Biochemist: Which surface does this antibody Fv cover? Its target is a HypC/HybG/HupF family hydrogenase formation chaperone from a Hydrogenedentes bacterium.

Target sequence: MCLAIPGKVIQIDESDPTLRMAKVQFAGVIKEISLALTPEVTEGMYVLVHAGMAINAVDEEEAERILEEFEEADMNMEIPPEEPSA

Starting Fv: VH: EVQLQQSGPELEKPGASVKISCMASGYTFILHFMNWVKQSNGKSLEWIGNIDPLPDKVRYNQKFKDKATLTVDKSSSTAYMQLKSLTSEDSAVYYCARVETDRLLGQVFDYWGQGTSVTVSS VL: DIVMTQSPATLSVTPGDRVSLSCRASQSIGRGLHWYQQKSHESPRLLIKYATESVIPSRFSGSGSGSDFTLSINSVEPEDVGVYYCQNGKISSLTFGSGTKLEIK

Modelled complex:
Amino acid sequence: MCLAIPGKVIQIDESDPTLRMAKVQFAGVIKEISLALTPEVTEGMYVLVHAGMAINAVDEEEAERILEEFEEADMNMEIPPEEPSA
Amino acid sequence: EVQLQQSGPELEKPGASVKISCMASGYTFILHFMNWVKQSNGKSLEWIGNIDPLPDKVRYNQKFKDKATLTVDKSSSTAYMQLKSLTSEDSAVYYCARVETDRLLGQVFDYWGQGTSVTVSS
Amino acid sequence: DIVMTQSPATLSVTPGDRVSLSCRASQSIGRGLHWYQQKSHESPRLLIKYATESVIPSRFSGSGSGSDFTLSINSVEPEDVGVYYCQNGKISSLTFGSGTKLEIK
């Protein structure tokens, strides 16, 4: 099952404009996430992450609701396992 | 070691304003929400509001929306709360408290400042 | 707002007793309930997070989910004197219970 987990964008590396990578915070753990599919994302925004890639920006209310659904389903809310392949 | 060092006690007259500081150390300031809590009569705890240092977003308890103003200075890792138009009802101990993670669900206050006593003389 | 109701207001016990403190939310908060201890002249201290997760190995344990929660102290010691608060951790409606004062007979 592939789950999209909300995380907060803390820092974006703009050094390579064709490969924007972000540090994204999940429950106290920070992972490197690709922003290739989400050019509109800026620091401080929440994103849905799947397979090391941000697929969608979400607001805080939606991020909270998604996390509540995971909690209610008694799912493990641990951070996605790794950064995306460069 | 995580520490939240608050500014010292305040004695003020009715109608004055006071600004309390909470200097954070031992962690990366922008990774955690900062909250403010009022404790009245040595027992009653009330949430005042929180601030997300990135993107500098504030939420207030409706009761305190016209009383408190929350700000941060990221360069000094310091959170501030200003209380205006002081009355005797504002006499209390005020705490800053850090959220364990930037996790929207389950705001857990893992570290608290030592508290700042505000006394408003009548 | 979500109202957090704690009972009893005061609990007088003998050292060695096993005790339970109750916290009830006016609507479901899942596991988003946290417990704090405040000793005289100190700041609150986190004991239990997410209803059941102990922060330090201790005689304290938490149980419950939804709207009914319990903090249990396996064997009360004199150092446990203080006030215990539950907290609803929802970011938009964060509230505390009124506290249970634990004292030794």

Structural biologist: It covers a patch of strands and loops, plus a helix rich in glutamate. All structures and binding effects here are computed predictions, not laboratory measurements. HC and LC mark the antibody's heavy and light chains, each numbered sequentially.

Biochemist: What does HC K57->E do in CDR-H2?

Structural biologist: It scores far below the parent, meaning the best design so far. HC K57 forms a salt bridge with target E60, and the variant has no reliable pose. Repulsion between the glutamates is a likely cause.

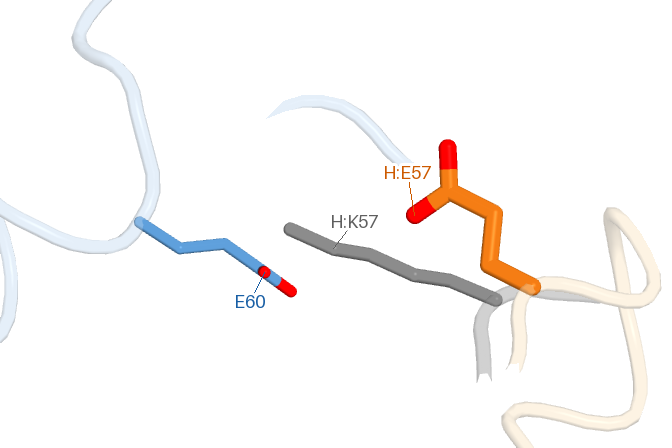
HC K57->E overlaid on the parent's pose near target E60, with the old side chain gray, the new one orange and target residues blue. Each close-up shows one of several predicted models, with close polar atoms joined by dashes; the text follows the consensus of the predictions, so the two can differ.

Biochemist: And HC L31->N in CDR-H1?

Structural biologist: Predicted binding is weaker. The leucine rests against target I10 and I30, with a backbone hydrogen bond to target Q25. The variant's placement is uncertain, but polar asparagine probably suits those isoleucines less well.

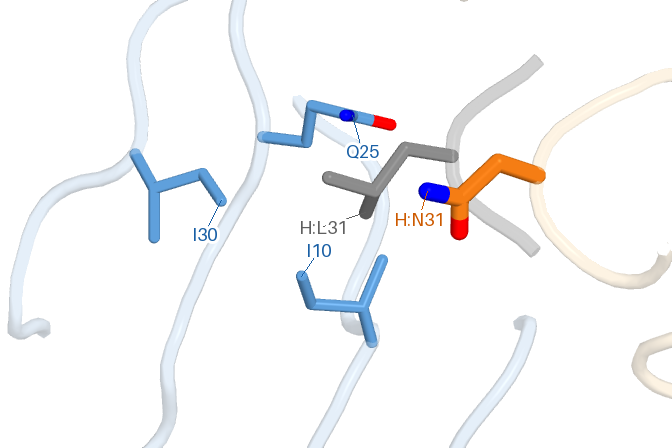
HC L31->N beside target I10, Q25 and I30.

Biochemist: What about HC I30->L in CDR-H1 with HC R103->L in CDR-H3?

Structural biologist: That design ranks far worse. HC I30 only grazes target K8 and I10, whereas HC R103 pairs with target E71. Losing that salt bridge may hurt, but no dependable pose emerges and neither change is isolated.

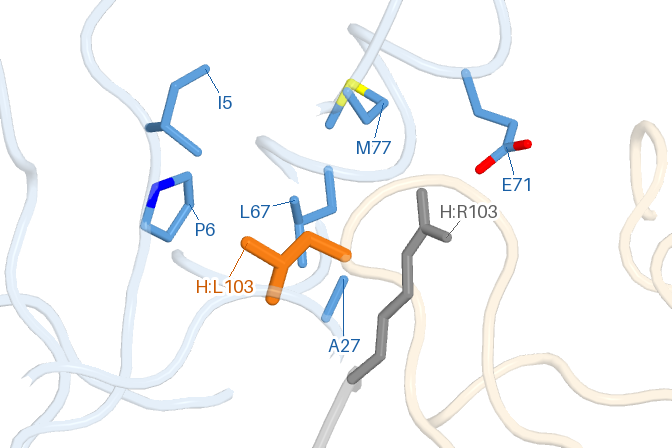
HC R103->L overlaid on the parent's pose near target L67 and E71.

Biochemist: How do LC G30->L in CDR-L1 and LC I91->L in CDR-L3 fare together?

Structural biologist: Predicted affinity rises, and this becomes the parent. The glycine has no stable contact, while LC L30 lies against target E68 and E71. LC I91 skims target E64, while LC L91 makes a backbone hydrogen bond to it and meets target E60. HC L104 and L105 also shift, reaching target P6 and Y46 respectively. The new leucines plausibly cover the glutamates' nonpolar stems, though I cannot credit either alone.

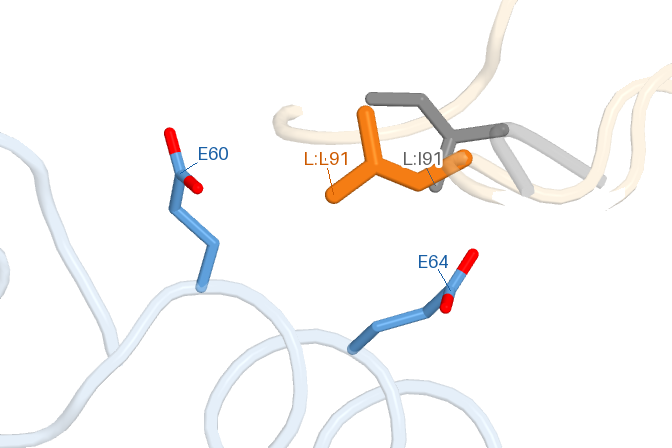
LC I91->L with target E60 and E64.

Biochemist: What happens with HC L104->Y in CDR-H3 plus LC S92->A in CDR-L3?

Structural biologist: The pair scores below the parent. HC L104 nestles among target P6, G7, Y46 and L67. Of these, tyrosine keeps only L67, while adding a hydrogen bond to target E71. LC S92 has no lasting contact, and alanine just brushes target E61. The ring may fit the leucine's site poorly, but either change could contribute.

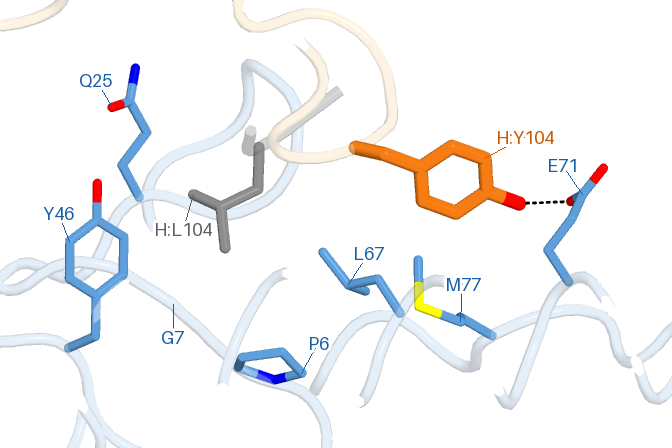
HC L104->Y with target P6, G7, Y46, L67 and E71.

Biochemist: And HC L54->I with HC P55->L, both in CDR-H2?

Structural biologist: Predicted binding is much weaker. HC L54 makes a backbone hydrogen bond to target K8 and touches target I10, E43 and G44, while HC P55 also meets that glycine. The variant cannot be placed confidently; perhaps the new shapes disturb a closely fitted loop.

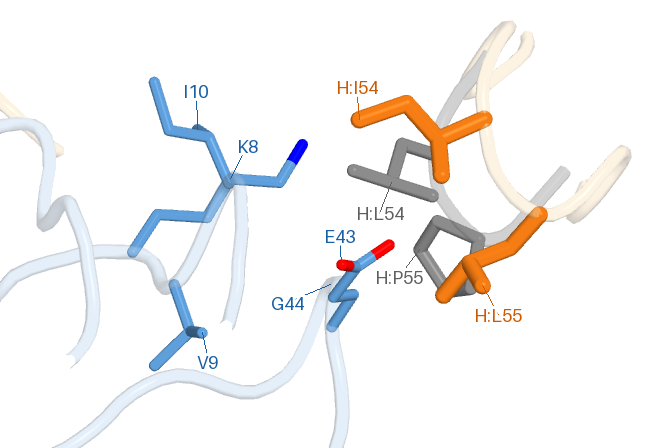
HC L54->I and HC P55->L overlaid on the parent's pose near target K8, I10, E43 and G44.

Biochemist: What about LC S92->P alone?

Structural biologist: It ranks far worse. Neither residue holds a steady contact, so the effect looks indirect. HC T101 loses its backbone hydrogen bond with target G28, and HC L104 and L105 leave target P6 and Y46, despite new contacts elsewhere. Proline may constrain CDR-L3 and displace neighboring CDR-H3.

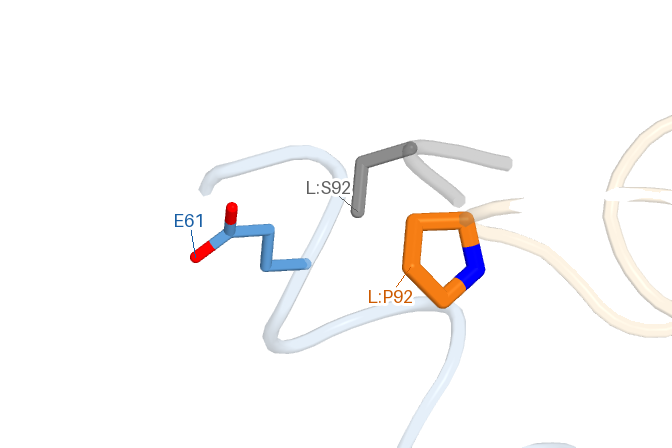
LC S92->P near target E61.

Biochemist: How does HC D102->E in CDR-H3 compare?

Structural biologist: It scores above the parent and is carried forward. Aspartate only grazes target A27 and G28, whereas glutamate's backbone hydrogen-bonds to that of G28. HC L105 also gains target E60, and LC L30 gains target E72. The longer side chain may help by letting the loop settle differently.

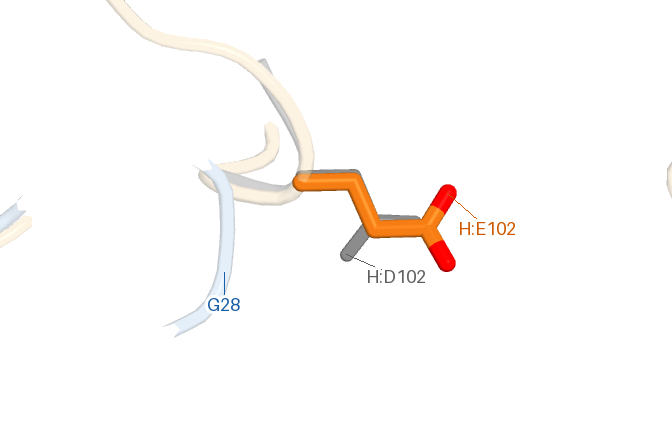
HC D102->E beside target G28.

Biochemist: Suppose HC L104->E comes with HC L105->Y?

Structural biologist: Predicted affinity falls sharply. HC position 104 trades its site around target P6 and Y46 for target E68. HC position 105 leaves target Y46, E60, A63 and E64 for E68, E71 and E72. Tyrosine's new hydrogen bonds apparently cannot replace the lost nonpolar packing, although the changes are not separated.

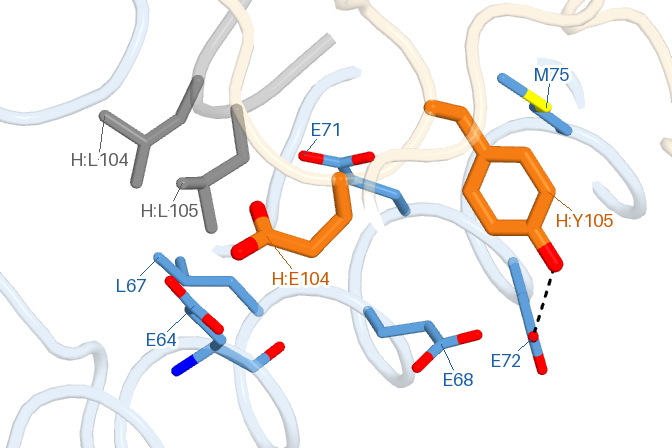
HC L104->E and HC L105->Y near target E68, E71 and E72, with the parent overlaid on the new pose.

Biochemist: And HC P55->S with LC L91->Y?

Structural biologist: This scores far below the parent. There, HC P55 touches target G44 and LC L91 sits against target E60 and E64. Serine might loosen its loop, or tyrosine might crowd the helix, but without a trustworthy pose both are guesses.

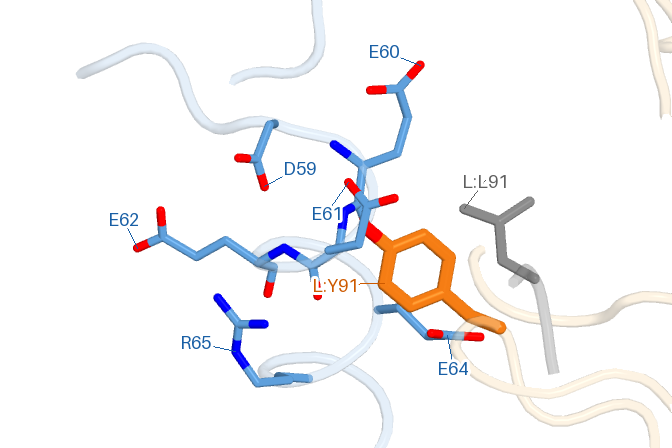
LC L91->Y overlaid on the parent's pose near target E60, E61 and E64.

Biochemist: What if HC L54->I is paired with LC L91->V?

Structural biologist: The design ranks much worse. HC I54 retains target K8 and E43 but loses I10 and G44. LC V91 hardly reaches target E60 and E64, and its backbone hydrogen bond is gone. LC L30 also loses target E72. Branching close to the backbone may fit poorly at either site or both.

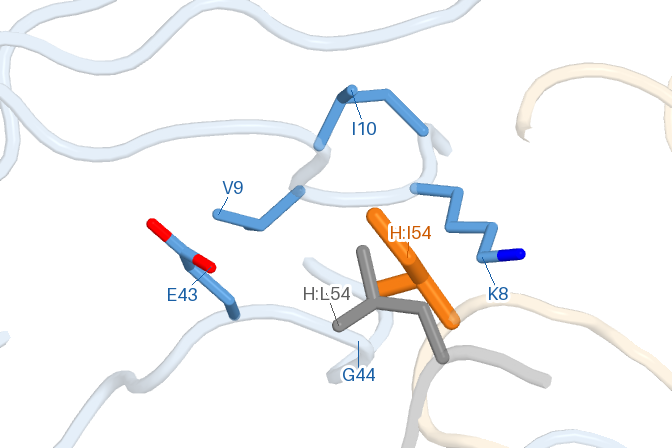
HC L54->I with target K8, I10, E43 and G44.

Biochemist: What does LC L30->R do?

Structural biologist: Predicted binding is far weaker. The leucine lies along target E68, E71, E72 and M75, and arginine yields no reliable pose. Nonpolar packing seems to matter more here than complementary charge.

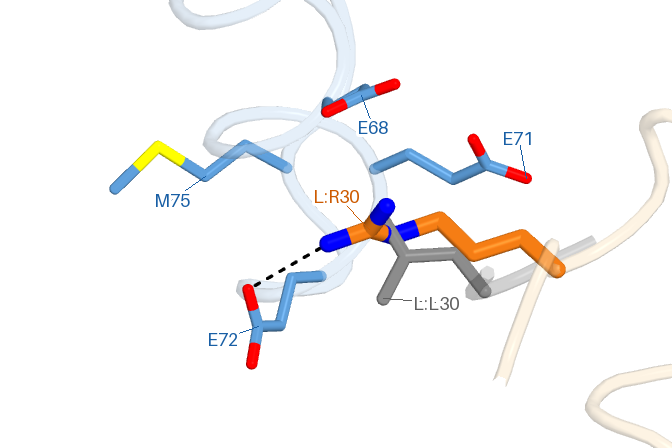
LC L30->R with target E68, E71, E72 and M75.

Biochemist: And HC L104->N?

Structural biologist: Predicted affinity falls steeply. The variant's pose is unresolved, but asparagine is roughly leucine's size, suggesting that the site formed by target P6, G7, Y46 and L67 needs hydrophobic character.

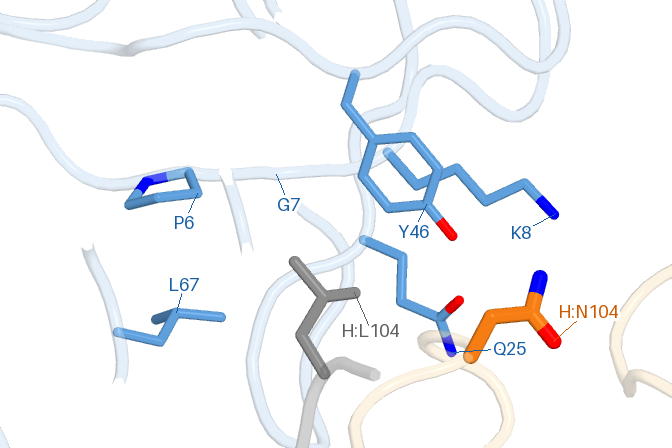
HC L104->N overlaid on the parent's pose near target P6, G7, Y46 and L67.

Biochemist: How about its neighbor, HC L105->F?

Structural biologist: It ranks far worse. Leucine fits between target Y46 and the helix at E60, A63 and E64. Phenylalanine gives no convincing placement, perhaps because its rigid ring is too bulky there.

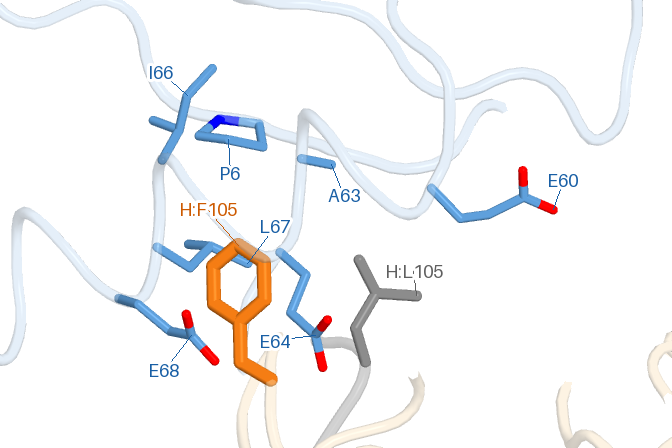
HC L105->F overlaid on the parent's pose near target E60, A63 and E64.

Biochemist: What comes of HC F33->K in CDR-H1?

Structural biologist: Predicted binding is stronger, making this the new parent. Phenylalanine merely brushes target Y46, while lysine forms a salt bridge with target E60. HC K57 loses its packing against that glutamate but keeps its salt bridge. Exchanging a little-used ring for a charge pair probably explains the gain.

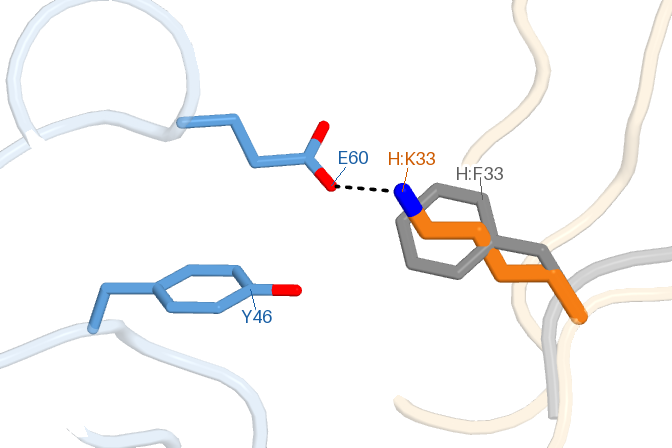
HC F33->K with target Y46 and E60.

Biochemist: And HC L54->R together with LC L30->R?

Structural biologist: They score far below the parent. HC R54 gains a salt bridge with target E43 but loses the leucine's contact with G44. LC R30 bridges to target E72 but leaves E71, as does LC R31. New salt bridges evidently guarantee little. Since LC L30->R alone also ranks far worse, the effect of HC R54 remains unclear.

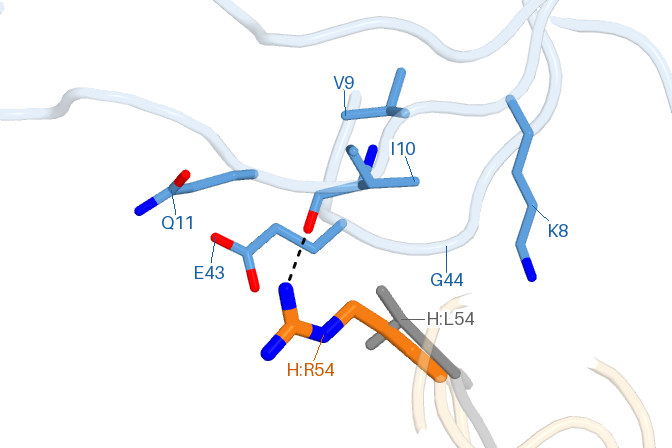
HC L54->R with target K8, I10, E43 and G44.

Biochemist: What about LC R31->K in CDR-L1?

Structural biologist: Predicted affinity is essentially unchanged, so the parent stays. Both residues make a backbone hydrogen bond to target E71, which presumably tolerates either basic side chain.

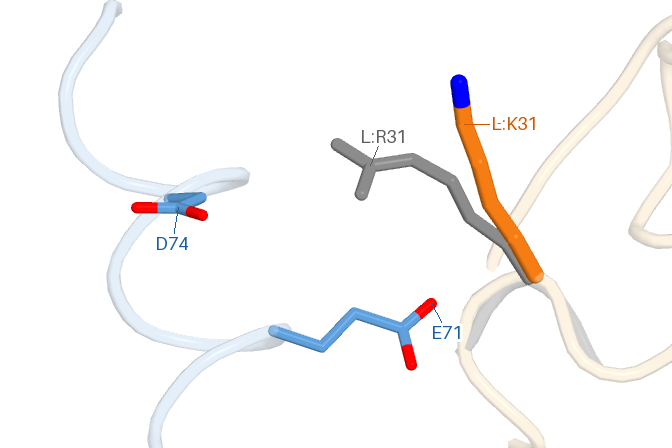
LC R31->K with target E71 and D74.

Biochemist: And HC D52->M in CDR-H2?

Structural biologist: It ranks worse. Aspartate forms a salt bridge with target K8, although it sits near the like charge of target E60. Methionine simply leans against that lysine. HC L54 also loses target G44, and HC K57 its bridge to target E60. The aspartate's pairing seems to outweigh its repulsion.

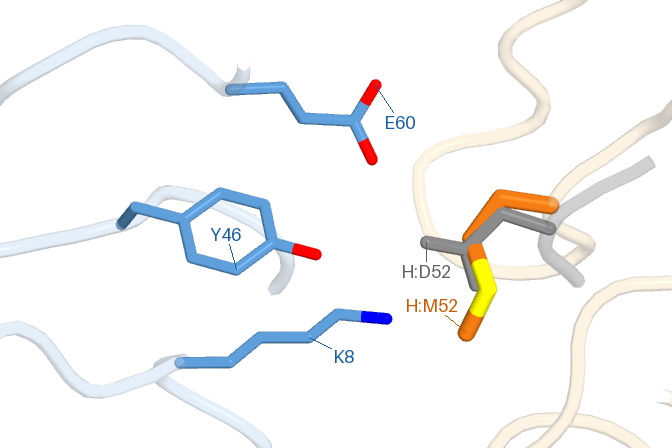
HC D52->M with target K8, Y46 and E60.

Biochemist: Which design is best overall?

Structural biologist: The one carrying LC G30->L, LC I91->L, HC D102->E and HC F33->K. It ranks far better than the start and has a confidently predicted interface, though real binding is unknown.

Final Fv: VH: EVQLQQSGPELEKPGASVKISCMASGYTFILHKMNWVKQSNGKSLEWIGNIDPLPDKVRYNQKFKDKATLTVDKSSSTAYMQLKSLTSEDSAVYYCARVETERLLGQVFDYWGQGTSVTVSS VL: DIVMTQSPATLSVTPGDRVSLSCRASQSILRGLHWYQQKSHESPRLLIKYATESVIPSRFSGSGSGSDFTLSINSVEPEDVGVYYCQNGKLSSLTFGSGTKLEIK

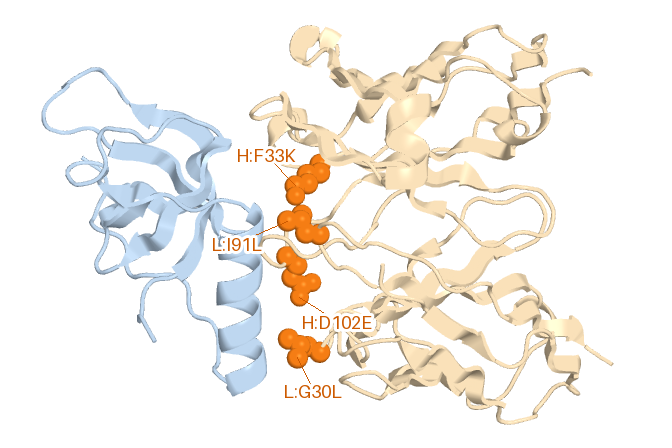
The whole final complex, with the target pale blue, the binder pale orange and the changed side chains as orange spheres.

Biochemist: So what does this target want from a binder?

Structural biologist: The predictions favor leucines at HC 104 and 105, against target Y46 and the adjoining helix. They also favor HC L31 and L54 near target I10, and LC L30 and L91 along the helix's glutamates.

Charge is favored at particular sites: HC K33, K57 and R59 around target E60, and HC D52 opposite target K8. LC K90 also pairs with target E68, though no design tests it. Loop shape appears to matter too, so the predictions support keeping HC P55, HC E102 and the backbone bond from HC T101 to target G28.

They argue against an acid at HC 57, polar or aromatic replacements for the CDR-H3 leucines, and proline at LC 92. They also disfavor arginine at LC 30, where even an acidic stretch of the target is predicted to prefer leucine.